Interviewer: The target is a bacteriophage protein from Mycobacteroides, possibly just one domain: MSGEQISRAQARKSLEGPVYKVVSKYMRKGFKLTKGGHLYTIWCPCGGVGGKGWFSVNGTPNDADHHAQQIERFCRKCPKKPH

The starting design is a 90-residue minibinder: DKVIVEVPSVLIGNAKGKPVTVPISPDMTIEIAIDDGRVRIIVDNPDFKIEKVDIKRDGDTLTIIVNGEYEFVFRKKDGKWDFDVAQQIN

The two are predicted to dock like this:
Amino acid sequence: MSGEQISRAQARKSLEGPVYKVVSKYMRKGFKLTKGGHLYTIWCPCGGVGGKGWFSVNGTPNDADHHAQQIERFCRKCPKKPH
Amino acid sequence: DKVIVEVPSVLIGNAKGKPVTVPISPDMTIEIAIDDGRVRIIVDNPDFKIEKVDIKRDGDTLTIIVNGEYEFVFRKKDGKWDFDVAQQIN
Repeated sequence: MSGEQISRAQARKSLEGPVYKVVSKYMRKGFKLTKGGHLYTIWCPCGGVGGKGWFSVNGTPNDADHHAQQIERFCRKCPKKPH
Repeated sequence: DKVIVEVPSVLIGNAKGKPVTVPISPDMTIEIAIDDGRVRIIVDNPDFKIEKVDIKRDGDTLTIIVNGEYEFVFRKKDGKWDFDVAQQIN
């Protein structure tokens, strides 16, 4: 299985603070987080896990604030946001 | 078992990078390895077709796009291509 779904509790333990903040924000909006190998992937709720609309997540990036901004930008652009 | 494509490009230069593996679906991953002036792309699904590989460079940013659909961005740091992010762009 290339994608194990990760709970918010697991994400809190694995992701550096700024990355966790943005990831958990969008997981509450229906985005899913999976882990495959060394990277995480955040999935747009429109297609779900395996659908179109995903972004790579580094749990320990060199610049966590910058990476959080990259993730936020991706999540805001999801064309089929849940509600 | 796998599809492997190597693409040479002068834009890569002499720098190399650690291989990165990115899941692109529940049952498929793409591995990107940069070395020796080439990008090696490995997909663990023999039915996946690599039809187009675009390599772009802007200063210290190297962007690799597979099938116009999957984007992999690397930053040059300390003489190496350091993986930044990947996403699906279509």

How does it sit?

Designer: All structures and outcomes here are computed predictions, with no binding measurements behind them. The binder's strand 8 pairs with a target strand, Ala86 and Gln88 making backbone hydrogen bonds to target Ser56 and Trp54. Binder Val22, Ile24 and Tyr70 also pack against Trp54, while Val85 and Gln87 lie against target Phe55.

Interviewer: Are A86E and Q87E bad news for binding?

Designer: Yes, predicted binding suffers, and no reliable pose emerges. Charges may sit poorly where Ala86 and Gln87 meet the target's aromatic Trp54 and Phe55.

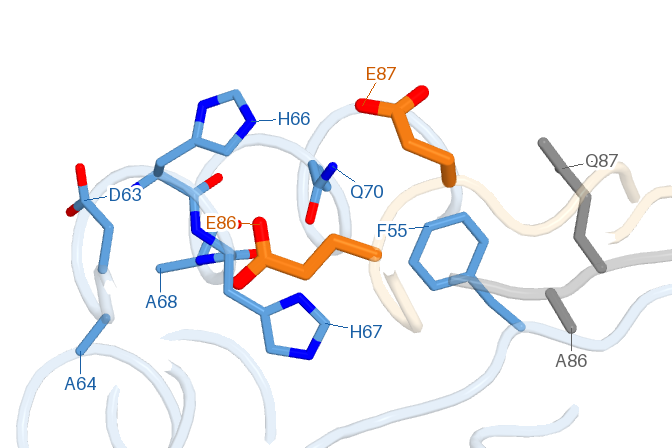
A86E and Q87E overlaid on the earlier pose near target Phe55 and Gln70, with old side chains gray, new ones orange and target residues blue. Dashes in these pictures mark polar contacts in a single prediction; the text counts only contacts that most of the models share.

Interviewer: Do A86R and Q87L strengthen the binder's hold?

Designer: No, modelled binding weakens, again without a dependable pose. Both designs enlarge Ala86, so crowding beside target Trp54 is plausible, though position 87 changes too.

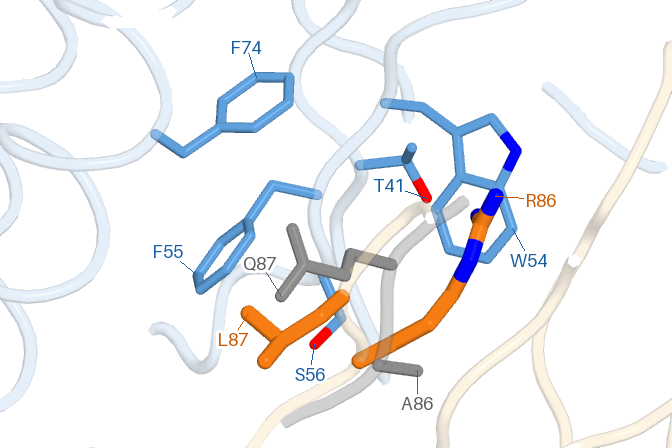
A86R and Q87L overlaid on the earlier pose near target Trp54 and Phe55.

Interviewer: T21S with V85Y: keep or toss?

Designer: Keep; predicted binding improves, making this the incumbent. Tyr85 retains valine's contact with target Phe55 and also reaches target Gln70, perhaps helped by its larger ring. Ser21, like threonine, only grazes the target, and binder Ser25 loses its hydrogen bond to target Ser2. Neither substitution can take sole credit.

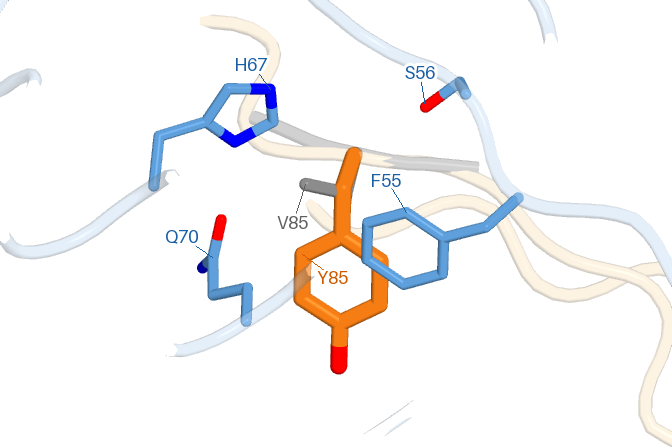
V85Y beside target Phe55 and Gln70.

Interviewer: Do Y85N and Q88D spell trouble?

Designer: Yes, computed binding drops. Asp88 keeps the strand pairing and hydrogen-bonds to the backbone of target Gly53 and Trp54. The smaller Asn85 still meets target Phe55 but gives up Gln70, which may contribute.

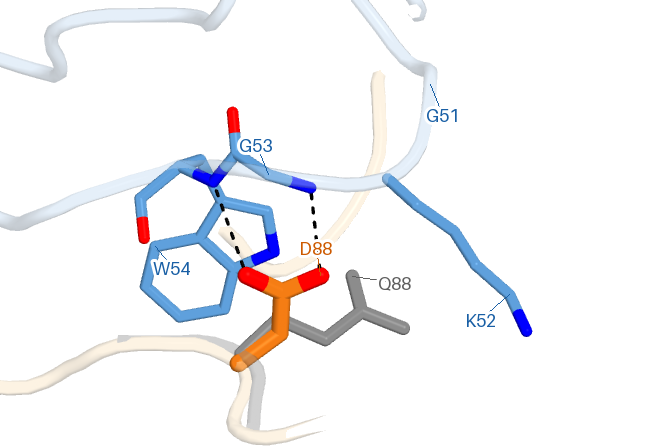
Q88D beside target Gly53 and Trp54.

Interviewer: Do V10K, P23G, I24Y and E69A tighten the grip?

Designer: Yes, predicted binding strengthens greatly, and this becomes the incumbent. Pro23 rested on target Gly36; Gly23 instead makes a backbone hydrogen bond to target Thr41. Binder Ser21 gains hydrogen bonds to target His38, and Tyr24 takes over isoleucine's packing on Trp54. Positions 10 and 69 make no lasting contact. Proline lacks a backbone NH, so replacing it may help strand 2 settle against the target, but no design isolates that.

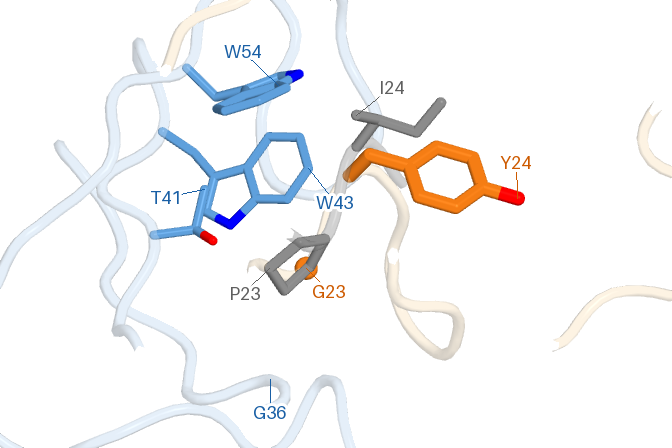
P23G and I24Y near target Thr41 and Trp54.

Interviewer: Keep or toss M28S?

Designer: Keep; modelled binding improves, giving a new incumbent. Methionine and serine both just brush target Ser2, and binder Pro26 loses a backbone hydrogen bond with target Gly3. The contacts don't explain the gain.

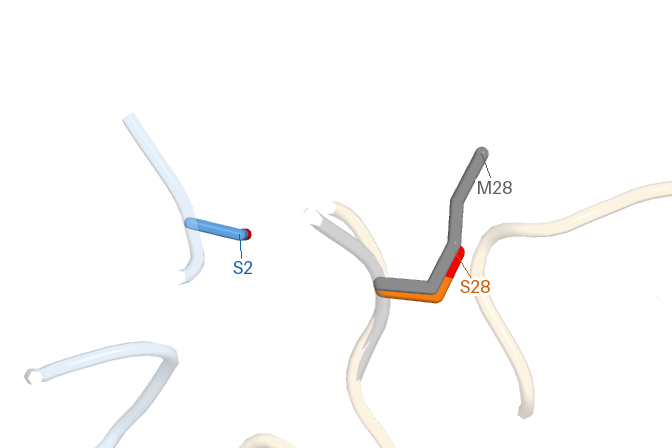
M28S near target Ser2.

Interviewer: Are P19R, S21K, F83L and Y85E bad news?

Designer: Yes, predicted binding suffers badly, with no trustworthy pose. The design replaces Ser21, which hydrogen-bonds to target His38, and the rings covering target Leu39 and Phe55. Any of these could matter.

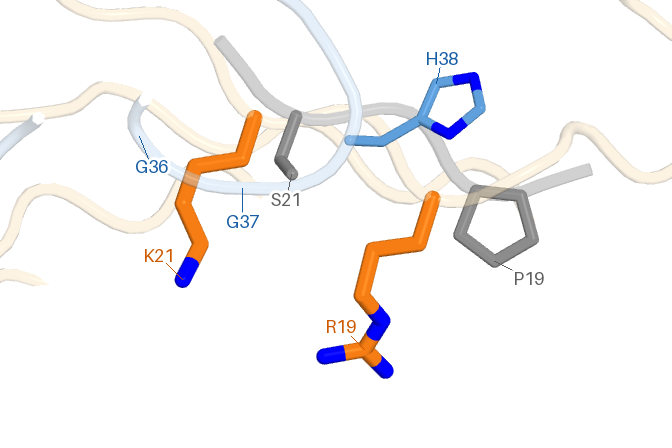
S21K and P19R near target Gly37 and His38.

Interviewer: Does D84L strengthen binding?

Designer: No, it is predicted to weaken. Asp84 hydrogen-bonds to target Gln70, whereas nonpolar leucine only skims Gln70 and His67. Binder Tyr85, which had slipped off Gln70, packs there again, but apparently cannot compensate. This lone substitution suggests the hydrogen bond matters.

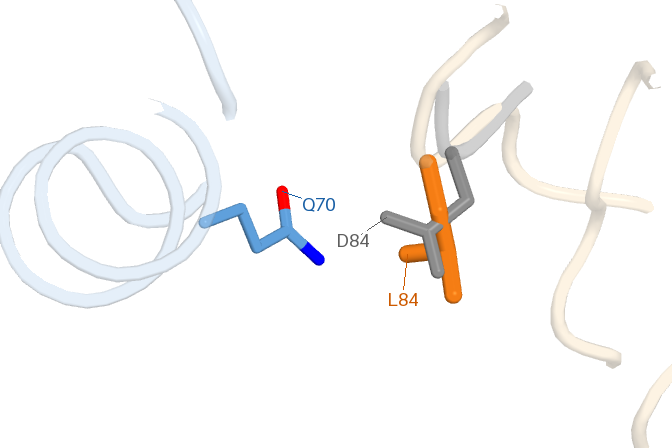
D84L beside target Gln70.

Interviewer: V20A, P26N, D27G and Y85L: keep or toss?

Designer: Toss; computed binding worsens sharply. Ala20 loses valine's packing on target Leu39, and Asn26 loses proline's on target Val49 and Gly50. Gly27 stays peripheral, and Leu85 still meets target Phe55. Lost nonpolar contact is a likely cost.

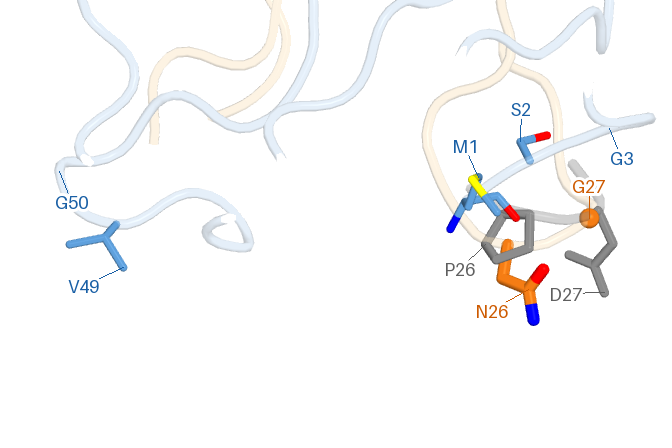
P26N and D27G near target Ser2, Val49 and Gly50.

Interviewer: Do S21V, V22I, S28R and Q87E hurt?

Designer: Yes, predicted binding falls. Val21 rests on target Gly37 without serine's hydrogen bonds to His38 and Leu39, and Ile22 loses target Ser56. Arg28 remains marginal. Glu87 keeps target Phe55, adding Phe74 and a salt bridge to the target's Lys77, so glutamate can fit there, though the combination loses.

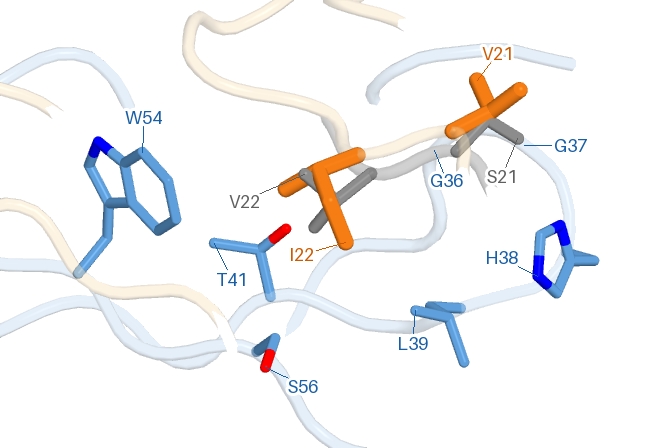
V22I and S21V near target His38, Leu39 and Trp54.

Interviewer: Do S21E, T29N, D82Y and Q88M improve the hold?

Designer: No, modelled binding gets much weaker. Glu21, Tyr82 and Met88 lose their predecessors' hydrogen bonds, including those to target His38, Asn62 and Trp54 respectively. Asn29 loosens from target Gly36, and binder Val22 leaves target Leu39. New contacts from binder Asp27 and Phe83 seem unable to offset all that.

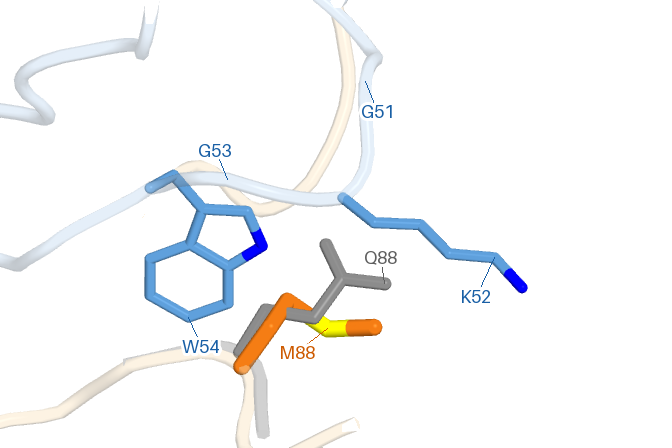
Q88M beside target Lys52 and Trp54.

Interviewer: Keep or toss D84Q with Q88Y?

Designer: Toss; predicted binding worsens. Gln84, though polar, loses aspartate's hydrogen bond to target Gln70, even as binder Tyr85 packs there. Tyr88 preserves the packing and backbone pairing but lacks glutamine's side-chain bond to target Trp54. Either loss could contribute.

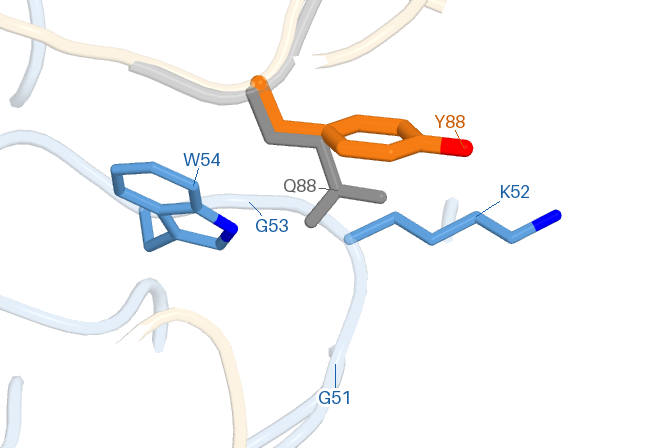
Q88Y beside target Lys52 and Trp54.

Interviewer: Are Y24R, D82Y, F83D and Y85R bad news?

Designer: Yes, computed binding falls steeply, and the pose is uncertain. Charges replace rings that covered target Trp54, Leu39 and Phe55, probably a poor match for those greasy surfaces. Asp82, the partner of target Asn62, goes too.

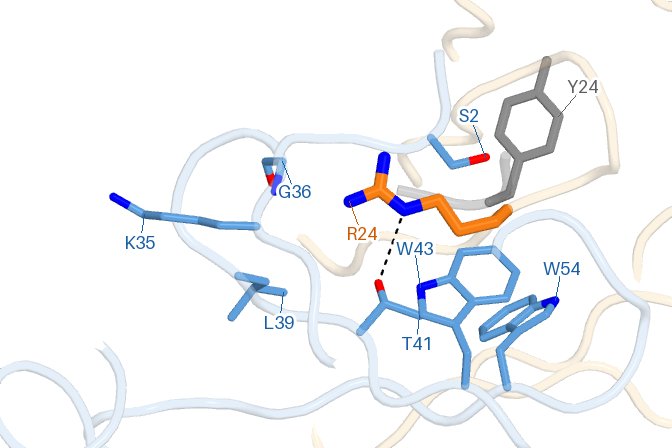
Y24R near target Trp43 and Trp54.

Interviewer: Do Y85T and A86Y strengthen binding?

Designer: No, predicted binding is far weaker, with no convincing pose. Thr85 offers less surface for target Phe55, while Tyr86 adds bulk where alanine pairs with target Ser56. Every enlargement of Ala86 has unsettled the pose, suggesting tight space, although each came with another substitution.

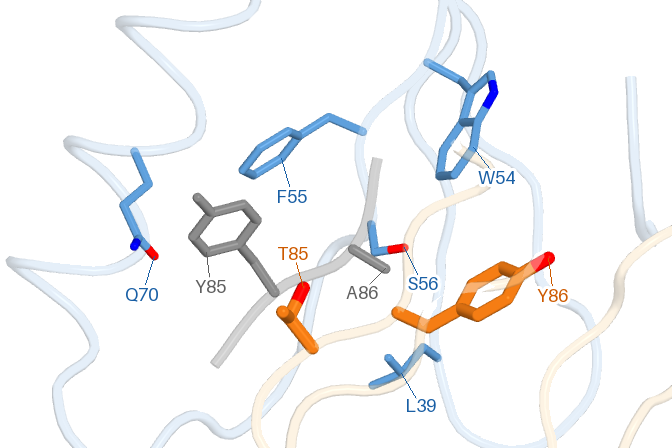
A86Y and Y85T near target Trp54, Phe55 and Ser56.

Interviewer: S21V with Q88Y: keep or toss?

Designer: Toss; modelled binding worsens greatly. Val21 again trades serine's hydrogen bonds for packing on target Gly37, and binder Val22 loses target Leu39. Tyr88 again lacks the side-chain bond to target Trp54. Serine's small hydroxyl-bearing side chain may help hold strand 2 in place.

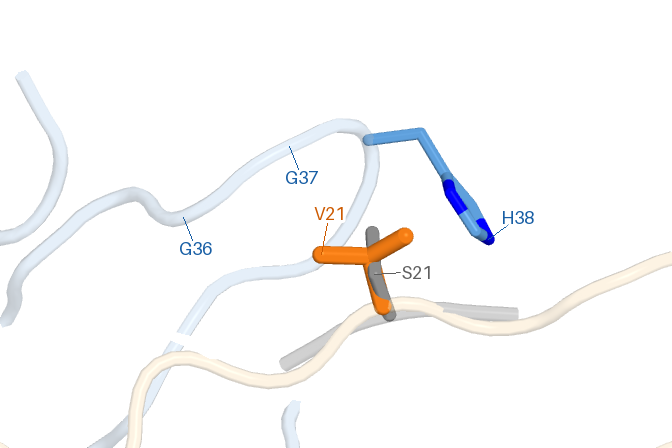
S21V near target Gly37 and His38.

Interviewer: Is Q88K bad news?

Designer: Yes, predicted binding suffers. Lysine keeps the packing and backbone pairing but loses glutamine's side-chain hydrogen bond to target Trp54, and brings positive charge near target Lys52. Either may outweigh binder Asp27's new backbone bond to target Ser2.

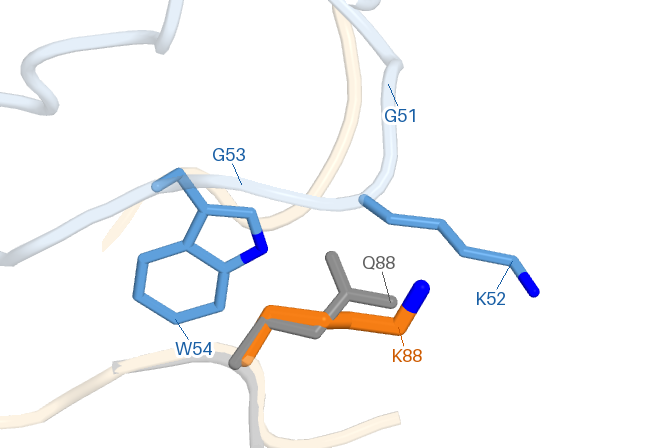
Q88K beside target Lys52 and Trp54.

Interviewer: Do P19Y, V20T, F83W and Q87R firm up the hold?

Designer: No, computed binding gets much weaker. Tyr19 loses proline's light touch on target His38, Thr20 loosens from target Leu39, and Ser21, though unchanged, loses hydrogen bonds to His38. Trp83 keeps Leu39 and adds target Ser56, while Arg87 keeps target Phe55, so the trouble may lie around strand 2.

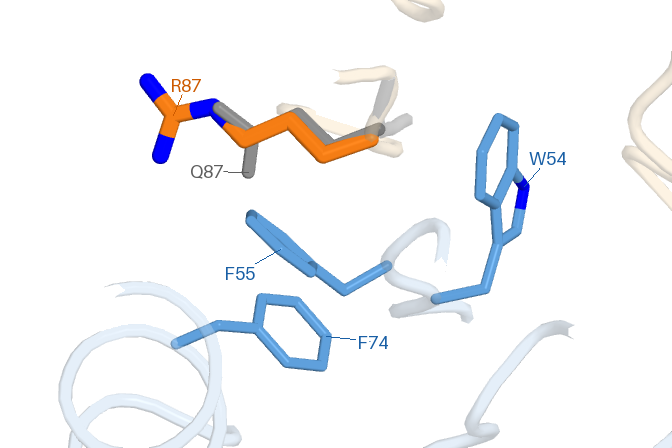
Q87R near target Phe55 and Phe74.

Interviewer: Keep or toss V22I, S28T, Q88V and N90D?

Designer: Toss; predicted binding worsens sharply. Ile22 swaps target Leu39 for Thr41, Val88 lacks the side-chain bond to target Trp54, and Asp90 drifts from target Lys52. Thr28 and Pro26 gain backbone bonds to target Ser2, but packing on target Gly36 and Gly50 disappears. Bonds to Ser2 seem poor compensation.

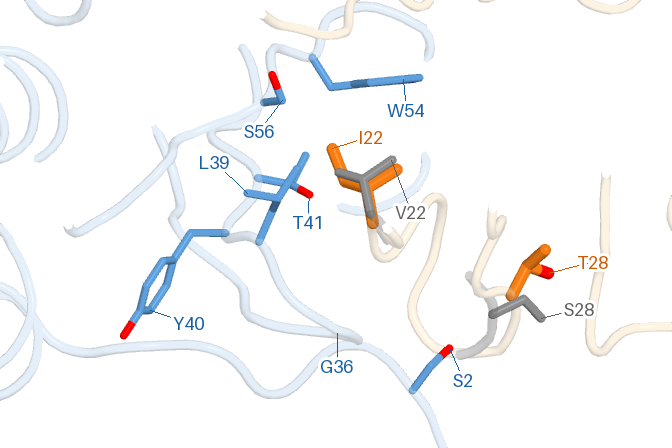
V22I and S28T near target Ser2, Leu39 and Thr41.

Interviewer: Are Y70I, F83V, Q88Y and N90Q bad news?

Designer: No, predicted binding is about the same, and the incumbent stays. Ile70 and Tyr88 still pack on target Trp54, though Ala86 no longer does and glutamine's side-chain bond is gone. Val83 loosens from target Leu39, and Gln90 makes no lasting contact. New hydrogen bonds, from binder Lys77 to target Asn62 and binder Pro26 to target Gly3, may balance the losses.

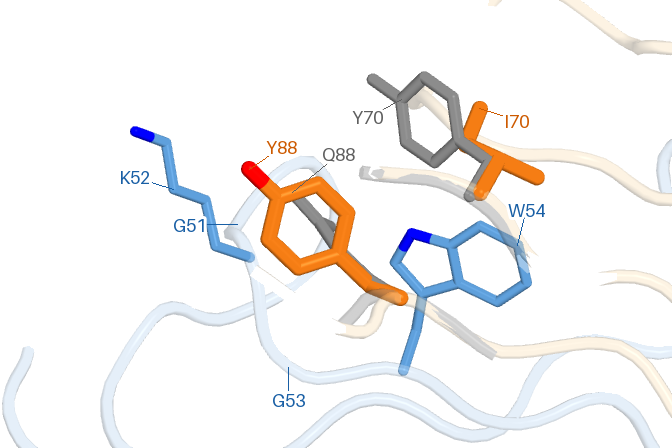
Q88Y and Y70I near target Lys52 and Trp54.

Interviewer: Which design comes out best overall?

Designer: The one carrying V10K, T21S, P23G, I24Y, M28S, E69A and V85Y. Its modelled interface is confident, and it is predicted to bind far better than the start: DKVIVEVPSKLIGNAKGKPVSVGYSPDSTIEIAIDDGRVRIIVDNPDFKIEKVDIKRDGDTLTIIVNGAYEFVFRKKDGKWDFDYAQQIN

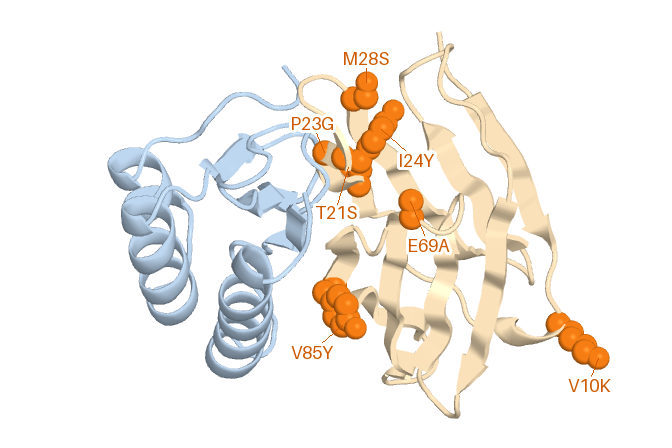
The final complex, target pale blue and binder pale orange, with side chains that differ from the start as orange spheres.

Interviewer: What does this target want from a binder?

Designer: The predictions favor two strands making backbone hydrogen bonds, supported by nonpolar packing. On strand 2, that means Ser21 bonding to target His38 and Leu39, Gly23 reaching target Thr41, compact valines at 20 and 22 against Leu39, and Tyr24 against target Trp54. Nearby, Pro26 covers target Val49 and Gly50.

On strand 8, they favor a small Ala86 pairing with target Ser56, and rings at 83 and 85 over target Leu39 and Phe55. Asp82, Asp84 and Gln88 supply hydrogen bonds to target Asn62, Gln70 and Trp54. Single substitutions support Asp84 and Gln88, although Tyr88 is tolerated in one combination, and they favor serine over methionine at 28.

The predictions argue against bulk at 86, charges replacing the rings at 24, 83 and 85, and changes that disturb Ser21's hydrogen bonds. Those warnings are less certain, because they come from substitutions made in combination.